The target is the bacterial UPF0310 protein Varpa_2087.

Target sequence: MAQRNWIAVASAEHARRGRDHRPLGFMQVGHGKLGPLKRIAAGDRVAYYSPATVFGGTDKLQSFVSIGIVLPGEPYEFDMGGGFIPWRRDVSYAASHEAPIAPLIEHLAFIETPKQWGYKFRFGMFDVTDADMALIARTMKADLKMLAL

Starting binder sequence: SSEEEAEKVKKKLEKAKSSEEAAKILADALDEAFESGNKKLQKLLRKLIKEVVKSSEKPQELIKELRKAAQGMKNEKAKDLLFFTLDYAQSKLQ

Modelled complex:
């Protein structure tokens, strides 16, 4: 099956926590929902876009924060304590640099209306082309061979 | 009991005179609940944190102070839970 490419939206604190988790990175979507994770096949690529450092924050980070490959296995519940048991997928994140979206706005095919580019990200998670993901990966200086791009 | 411990935290909160003081009380309580392995208290405190933020006259300020207090927490799982709880609470204010 062909690999798909996903953009997920989260605060940078959330995205960085999953990216930097050891021994293996993880992803959570929609504050721990199962449904979005079931749409992702093993081997699919994921990149996180973060509008701000914290949810509802006033900084305009507006950057891609992480990029990686979703690993085999079904979504699983992870007991974070306090009755919070979000759903997760394991992710092999590539080494990368966080990169602002601004230079990419005119070049990303999923951005159909450049003056309203932020509108797409309100959907929380959506798929993109290989060309768009490769552009994001290159801009983040990620290892394209690791990502099979 | 875990209910009695949560009530003690609520009483401390009633005497808190600032968002900073309330945040410290909540963060310390959650840290201790994780250190002691008291799962029921952890659940009650997470619920209390969400309720206190929702009912606050200055919820944005309280969330800011809670994020600051989280930096001083000793238990990494408690810290992680607090950050996720605050992001959820923030999302409900919009």
């Amino acid at each position: 099956m062909a690999q798909r490419n996903w953009i997920a939206v989260a605060s940078a604190e959330h995205a960085r926590r999953g990216r930097d988790h050891r021994p293996l990175g993880f992803m959570q979507v929609g504050h721990g929902k199962l449904g979005p994770l079931k749409r992702i096949a093993a081997g699919d690529r994921v990149a996180y876009y973060s509008p701000a450092t914290v949810f509802g924050g006033t900084d305009k980070l507006q950057s891609f924060v992480s990029i990686g490959i979703v690993l085999p296995g079904e979504p699983y519940e992870f007991d974070m304590g306090g009755g919070f048991i979000p759903w997760r997928r394991d992710v092999s994140y590539a080494a990368s640099h966080e990169a602002p979206i601004a230079p990419l706005i005119e070049h990303l095919a999923f951005i159909e209306t450049p003056k309203q580019w932020g509108y797409k990200f309100r959907f929380g998670m959506f798929d993109v082309t290989d060309a768009d993901m490769a552009l994001i990966a290159r801009t983040m200086k990620a290892d394209l061979k690791m990502l099979a791009l | 009991s875990s209910e009695e411990e949560a009530e003690k935290v609520k009483k401390k909160l009633e005497k808190a005179k600032s968002s900073e003081e309330a945040a410290k009380i909540l963060a310390d309580a959650l840290d201790e609940a994780f250190e002691s392995g008291n799962k029921k208290l952890q659940k009650l405190l997470r619920k209390l944190i969400k309720e206190v933020v929702k009912s606050s006259e200055k919820p944005q300020e309280l969330i800011k102070e809670l994020r600051k207090a989280a930096q001083g927490m000793k238990n990494e799982k408690a810290k992680d839970l607090l950050f996720f709880t605050l992001d959820y609470a923030q999302s409900k204010l919009q």

All structures and binding outcomes here are computational estimates, and none has been measured.

## Variant 1: F83L + D87H

In the binder's fifth helix, F83 packs against target R17, while D87 hydrogen-bonds to target H14, touches F55 and lies near the like-charged E13. F83L + D87H is predicted to weaken affinity. No reliable pose emerges, so the contacts cannot explain the loss.

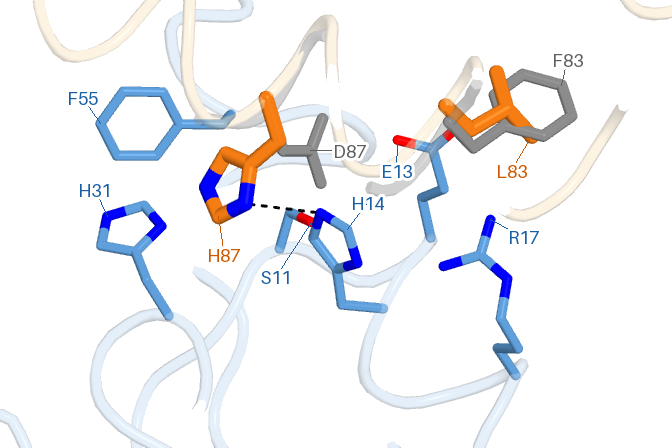
D87H and F83L near target E13, H14, R17 and F55, with old side chains gray, new ones orange and target residues blue. The close-ups each come from a single predicted structure, whose polar contacts are dashed; the text follows the consensus of the predictions, so the two can differ.

## Variant 2: R46V + S55K

In the binder's third helix, R46 rests on the target loop at G82 and F84, and S55 has no steady contact. R46V + S55K outperforms the starting design in the prediction and is carried forward.

V46 keeps the same partners, and K55 stays off the target. Elsewhere, binder K50 reaches target F84 and binder R67 gains a hydrogen bond to the backbone of target F55, while some other packing is lost. A compact side chain may sit more easily against this glycine-rich loop, but neither replacement is tested alone.

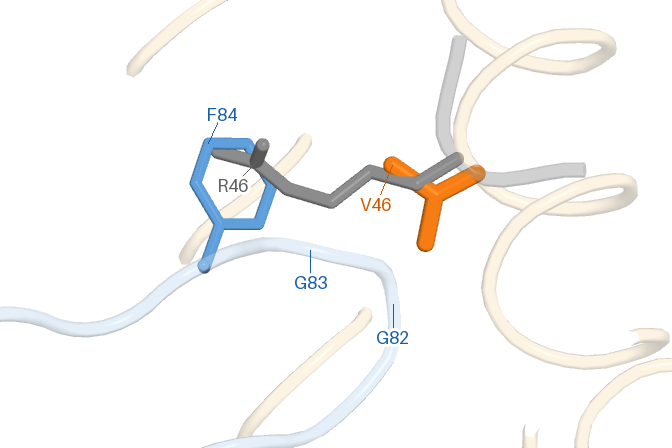
R46V beside target G82, G83 and F84.

## Variant 3: D80S + F83D

Binder D80, in the fifth helix, forms a salt bridge with target R17, and F83 now touches target E13 and R17. The predicted outcome of D80S + F83D is a large loss of affinity.

S80 hydrogen-bonds to R17, and D83 takes over the salt bridge but sits close to E13. Trading aromatic packing for charge repulsion may be the cost.

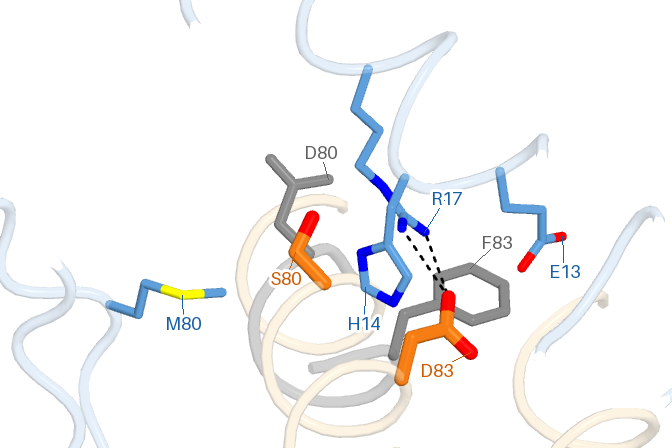
F83D and D80S near target E13 and R17.

## Variant 4: E35A + E57D + S91D

Binder E35, in the second helix, and E57, in a loop, have no steady contacts; S91, in the fifth helix, touches target F55. Should the binder carry all three replacements, its affinity is expected to hold about steady.

D91 still touches F55, and the other two remain off the target, consistent with so little change. The set is not kept.

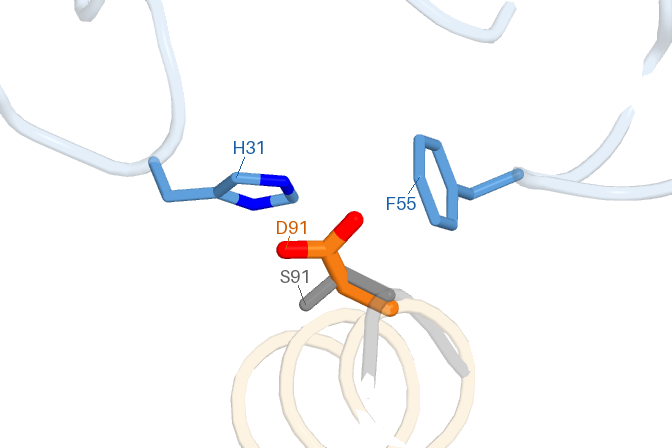
S91D near target H31 and F55.

## Variant 5: K43L + D87F + Q90L

Binder K43, in the third helix, lies against target G82 and G83, while D87 and Q90 touch target F55. When these replacements enter the best design so far, predicted binding declines.

L43 loses G83, L90 keeps F55, and F87 spreads across target H14, G30, H31 and F55. The added contacts do not explain the decline, though all three positions give up polar groups that may suit their surroundings.

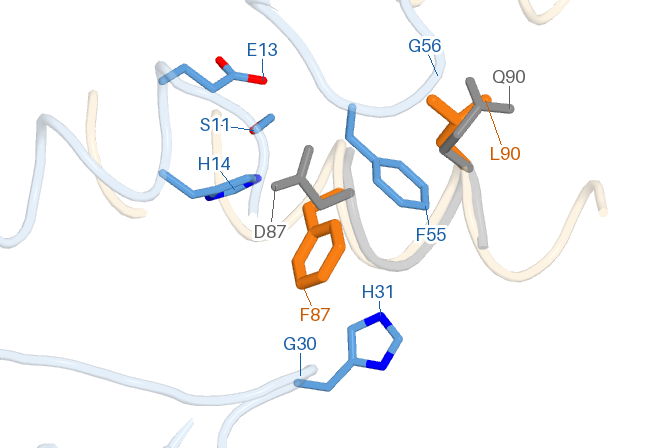
D87F and Q90L near target H14, G30, H31 and F55.

## Variant 6: K43A + Y88Q

Binder K43 spans target G82 and G83, and Y88, in the fifth helix, packs against target F84. K43A + Y88Q is predicted to weaken affinity.

A43 reaches only G82, and Q88 still meets F84. A shorter reach at 43 or a less hydrophobic surface at 88 could be responsible.

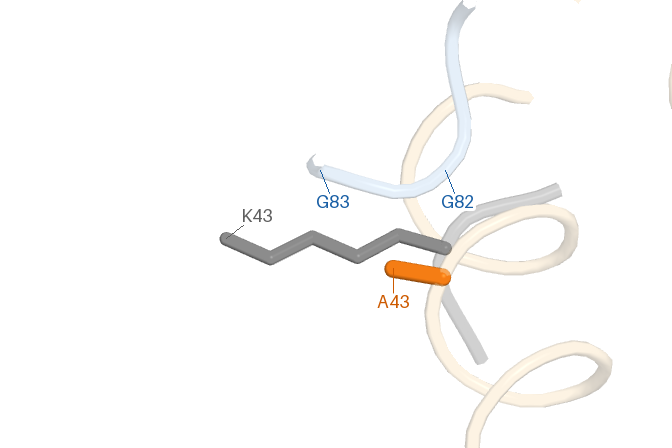
K43A beside target G82 and G83.

## Variant 7: E35A + Y88I + S91D

Binder E35 is off the interface, Y88 touches target F84, and S91 touches target F55. This set is predicted to outperform the best design so far and takes its place.

I88 packs against both H31 and F84 of the target, and D91 hydrogen-bonds to H31. E35A and S91D brought no gain alongside E57D in variant 4, which points toward Y88I. Isoleucine may fit better here and let the aspartate engage H31.

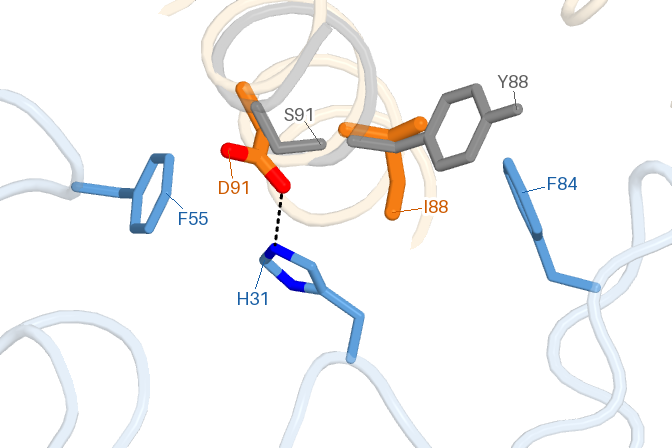
S91D and Y88I near target H31, F55 and F84.

## Variant 8: N38D + F84E

Binder N38 lies in a loop without steady contacts. The binder's F84, in the fifth helix, packs against target H31, M80 and F84. The predicted outcome is a gain of affinity, and both replacements are kept.

E84 forms a salt bridge with target R17 and hydrogen bonds to H14 and Q28, while still touching target M80 and F84. D38 stays off the target. The likely explanation is that a carboxylate satisfies polar groups that a phenyl ring cannot, although F84E is not tested alone.

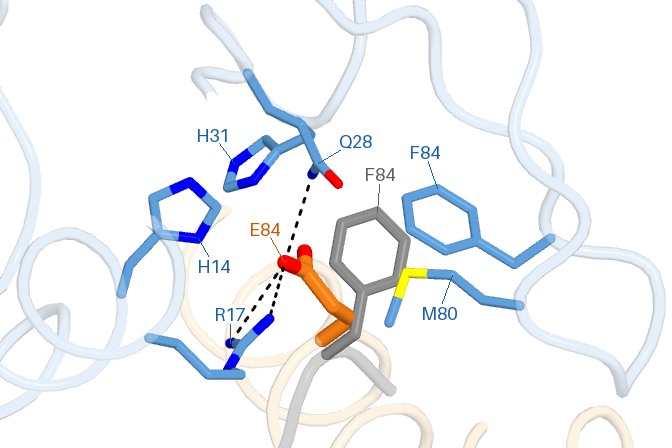
F84E among target H14, R17, Q28, M80 and F84.

## Variant 9: R67W + F83Y + D87I

Binder R67, in the fourth helix, touches target V54 and hydrogen-bonds to the backbone of F55. Binder F83 touches target E13, and D87 touches F55. Should the binder carry this set, its affinity is expected to fall sharply.

The model finds no dependable pose, leaving the cause unresolved.

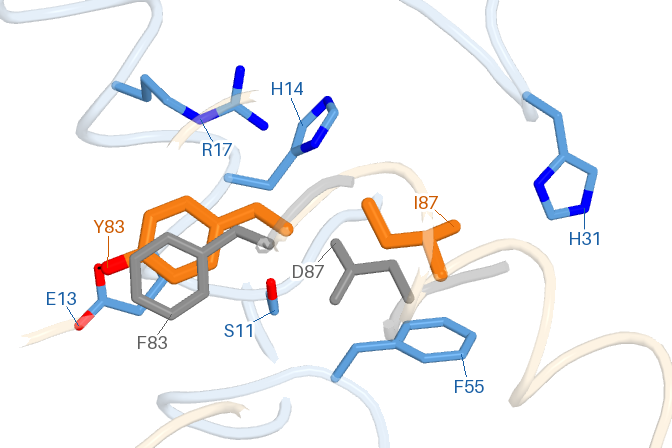
D87I and F83Y near target E13, R17 and F55.

## Variant 10: R67E + D87P

Binder R67 and D87 both engage target F55, through a backbone hydrogen bond and packing respectively. When R67E + D87P is introduced, predicted binding declines steeply.

E67 touches target V54 and F55 without the hydrogen bond, and P87 touches H31 and F55. Proline lacks a backbone NH and may distort the fifth helix, which would fit binder D91 losing contact with F55.

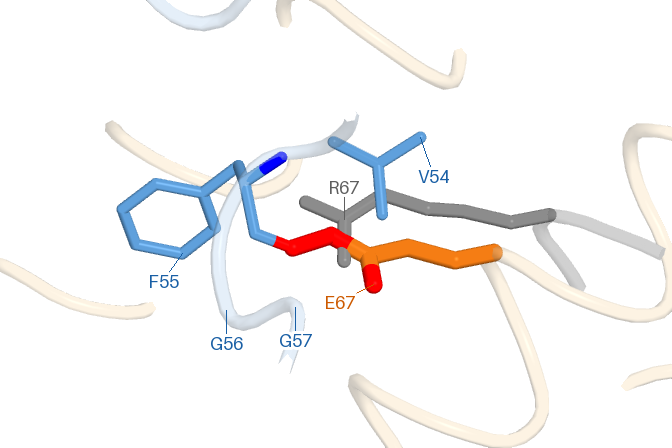
R67E beside target V54, F55 and G56.

## Variant 11: K43Y + I88V + Q90W

Binder K43 covers target G82 and G83, I88 touches target H31 and F84, and Q90 touches F55. These replacements are predicted to weaken affinity greatly.

W90 adds contact with target G56, but Y43 loses G83, V88 loses F84, and binder D91 no longer hydrogen-bonds to H31. Valine may be too short to bridge H31 and F84, though the two bulky newcomers could share the blame.

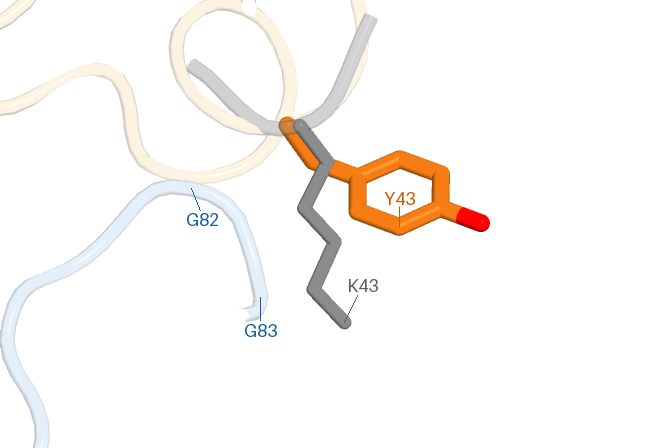
K43Y beside target G82 and G83.

## Variant 12: F34Y + L81M + E84D

Binder F34, in the second helix, grazes target M80 and G81. In the fifth helix, L81 packs against target G81 and F84, and E84 bonds with H14, R17 and Q28. The variant roughly matches the best design so far in the prediction and is not kept.

The shorter D84 retains the R17 salt bridge but loses the hydrogen bonds. Y34 hydrogen-bonds to the target backbone at M80 and G82, and M81 touches target M80 and F84. Gains may offset losses, or the salt bridge may be what matters most at 84.

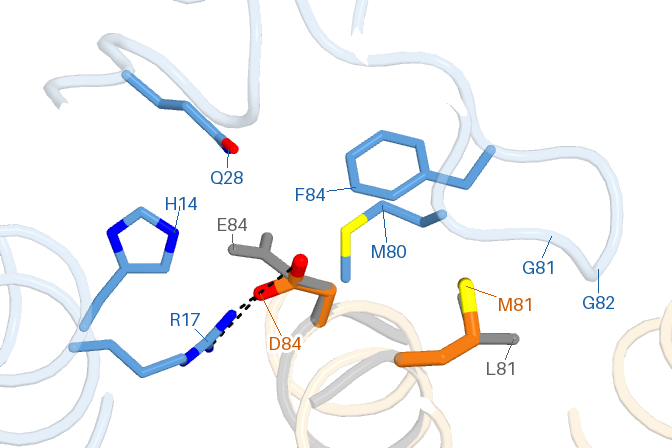
E84D and L81M near target R17, M80, G81 and F84.

## Variant 13: D87N + I88T

Binder D87 touches target F55 near E13, and I88 bridges target H31 and F84. The predicted outcome is a large loss of affinity.

N87 keeps F55 and removes the like-charge pairing, but T88 only brushes H31, and binder E84 loses its bond to target Q28. As in variant 11, a smaller residue at 88 loses target F84, suggesting that this packing matters.

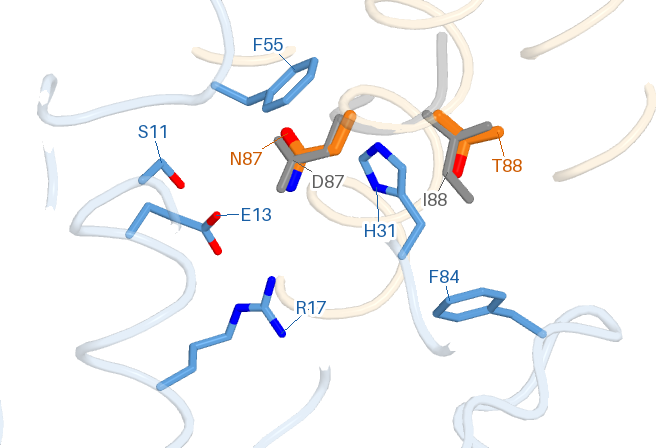
D87N and I88T near target E13, H31, F55 and F84.

## Variant 14: F83L + D91S

Binder F83 touches target E13, while D91 hydrogen-bonds to target H31 and touches F55. Should the binder carry F83L + D91S, its affinity is expected to fall.

L83 still meets E13, but S91 loses H31, and binder E84 loses its Q28 bond and its packing on R17. Aspartate at 91 may help hold this helix in place, although F83L also featured in an earlier loss.

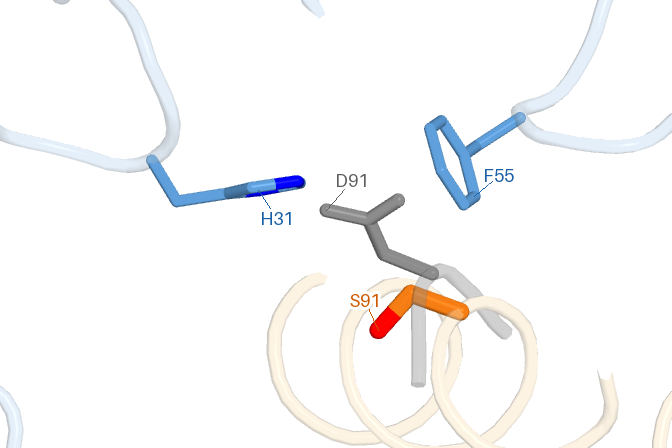
D91S near target H31 and F55.

## Variant 15: V46A + L81R + D87A

Binder V46 touches target G82, L81 packs against target G81 and F84, and D87 touches F55. When this set is introduced, predicted binding declines sharply.

No trustworthy pose is available to explain it. Forcing a charged arginine into leucine's nonpolar contact is one plausible cause.

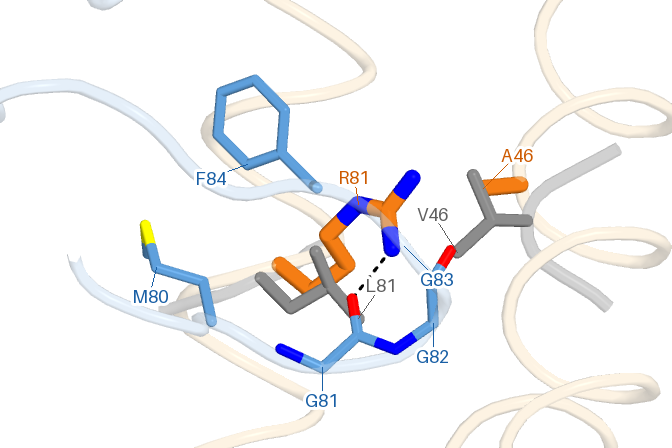
L81R and V46A along the target loop from M80 to F84.

## Variant 16: R67N + E84Y

Binder R67 engages target V54 and F55, and E84 bonds with target H14, R17 and Q28. R67N + E84Y is predicted to weaken affinity greatly.

N67 preserves arginine's contacts. Y84 hydrogen-bonds to the target backbone at H31 and G32 but gives up the salt bridge and glutamate's hydrogen bonds. Losing the acid beside R17 is the likelier cause.

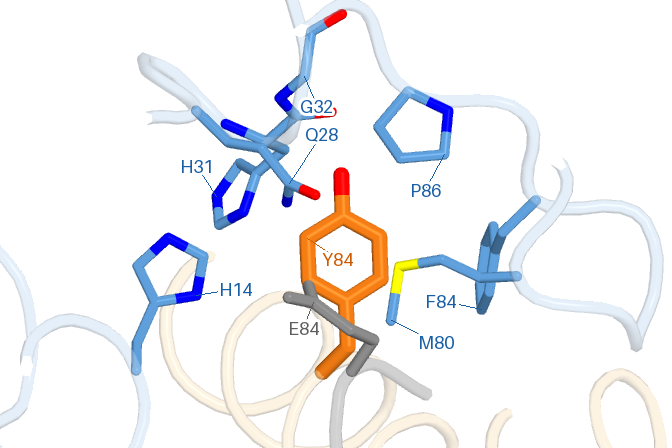
E84Y among target H14, Q28, H31, G32, M80 and F84.

## What this target wants from a binder

The best design overall is variant 8, carrying E35A + N38D + R46V + S55K + F84E + Y88I + S91D, and it is predicted to bind far better than the start.

Final binder sequence: SSEEEAEKVKKKLEKAKSSEEAAKILADALDEAFASGDKKLQKLLVKLIKEVVKKSEKPQELIKELRKAAQGMKNEKAKDLLFETLDIAQDKLQ

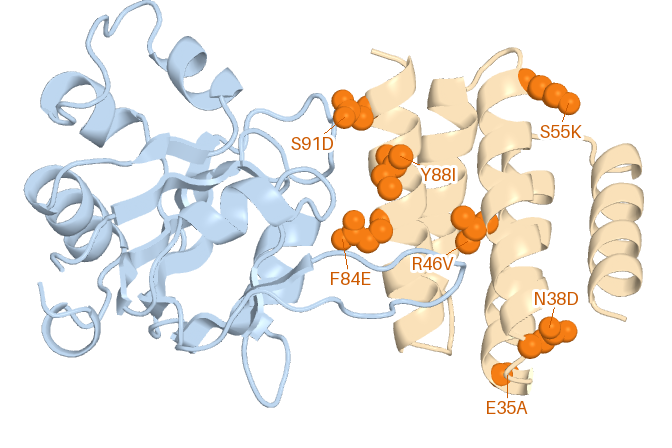
The final complex, with the target pale blue, the binder pale orange and side chains that differ from the start as orange spheres.

The binder's fifth helix carries most of the interface. The predictions favor acids at binder positions 80 and 84 facing target R17, with glutamate at 84 also reaching H14 and Q28. They favor isoleucine at 88, bridging target H31 and F84, together with aspartate at 91 to bond with H31. Against the target's glycine-rich loop, they favor lysine at 43, valine at 46 and a nonpolar residue at 81. Binder R67 and Q90 hold the region around target F55.

The predictions argue against an aromatic residue at 84, smaller or polar residues at 88, and proline within the fifth helix. Every variant replacing binder F83 or D87 also fares worse, despite D87's proximity to target E13. Because replacements always came in groups, these preferences are inferences, and extra contacts alone do not ensure better predicted binding.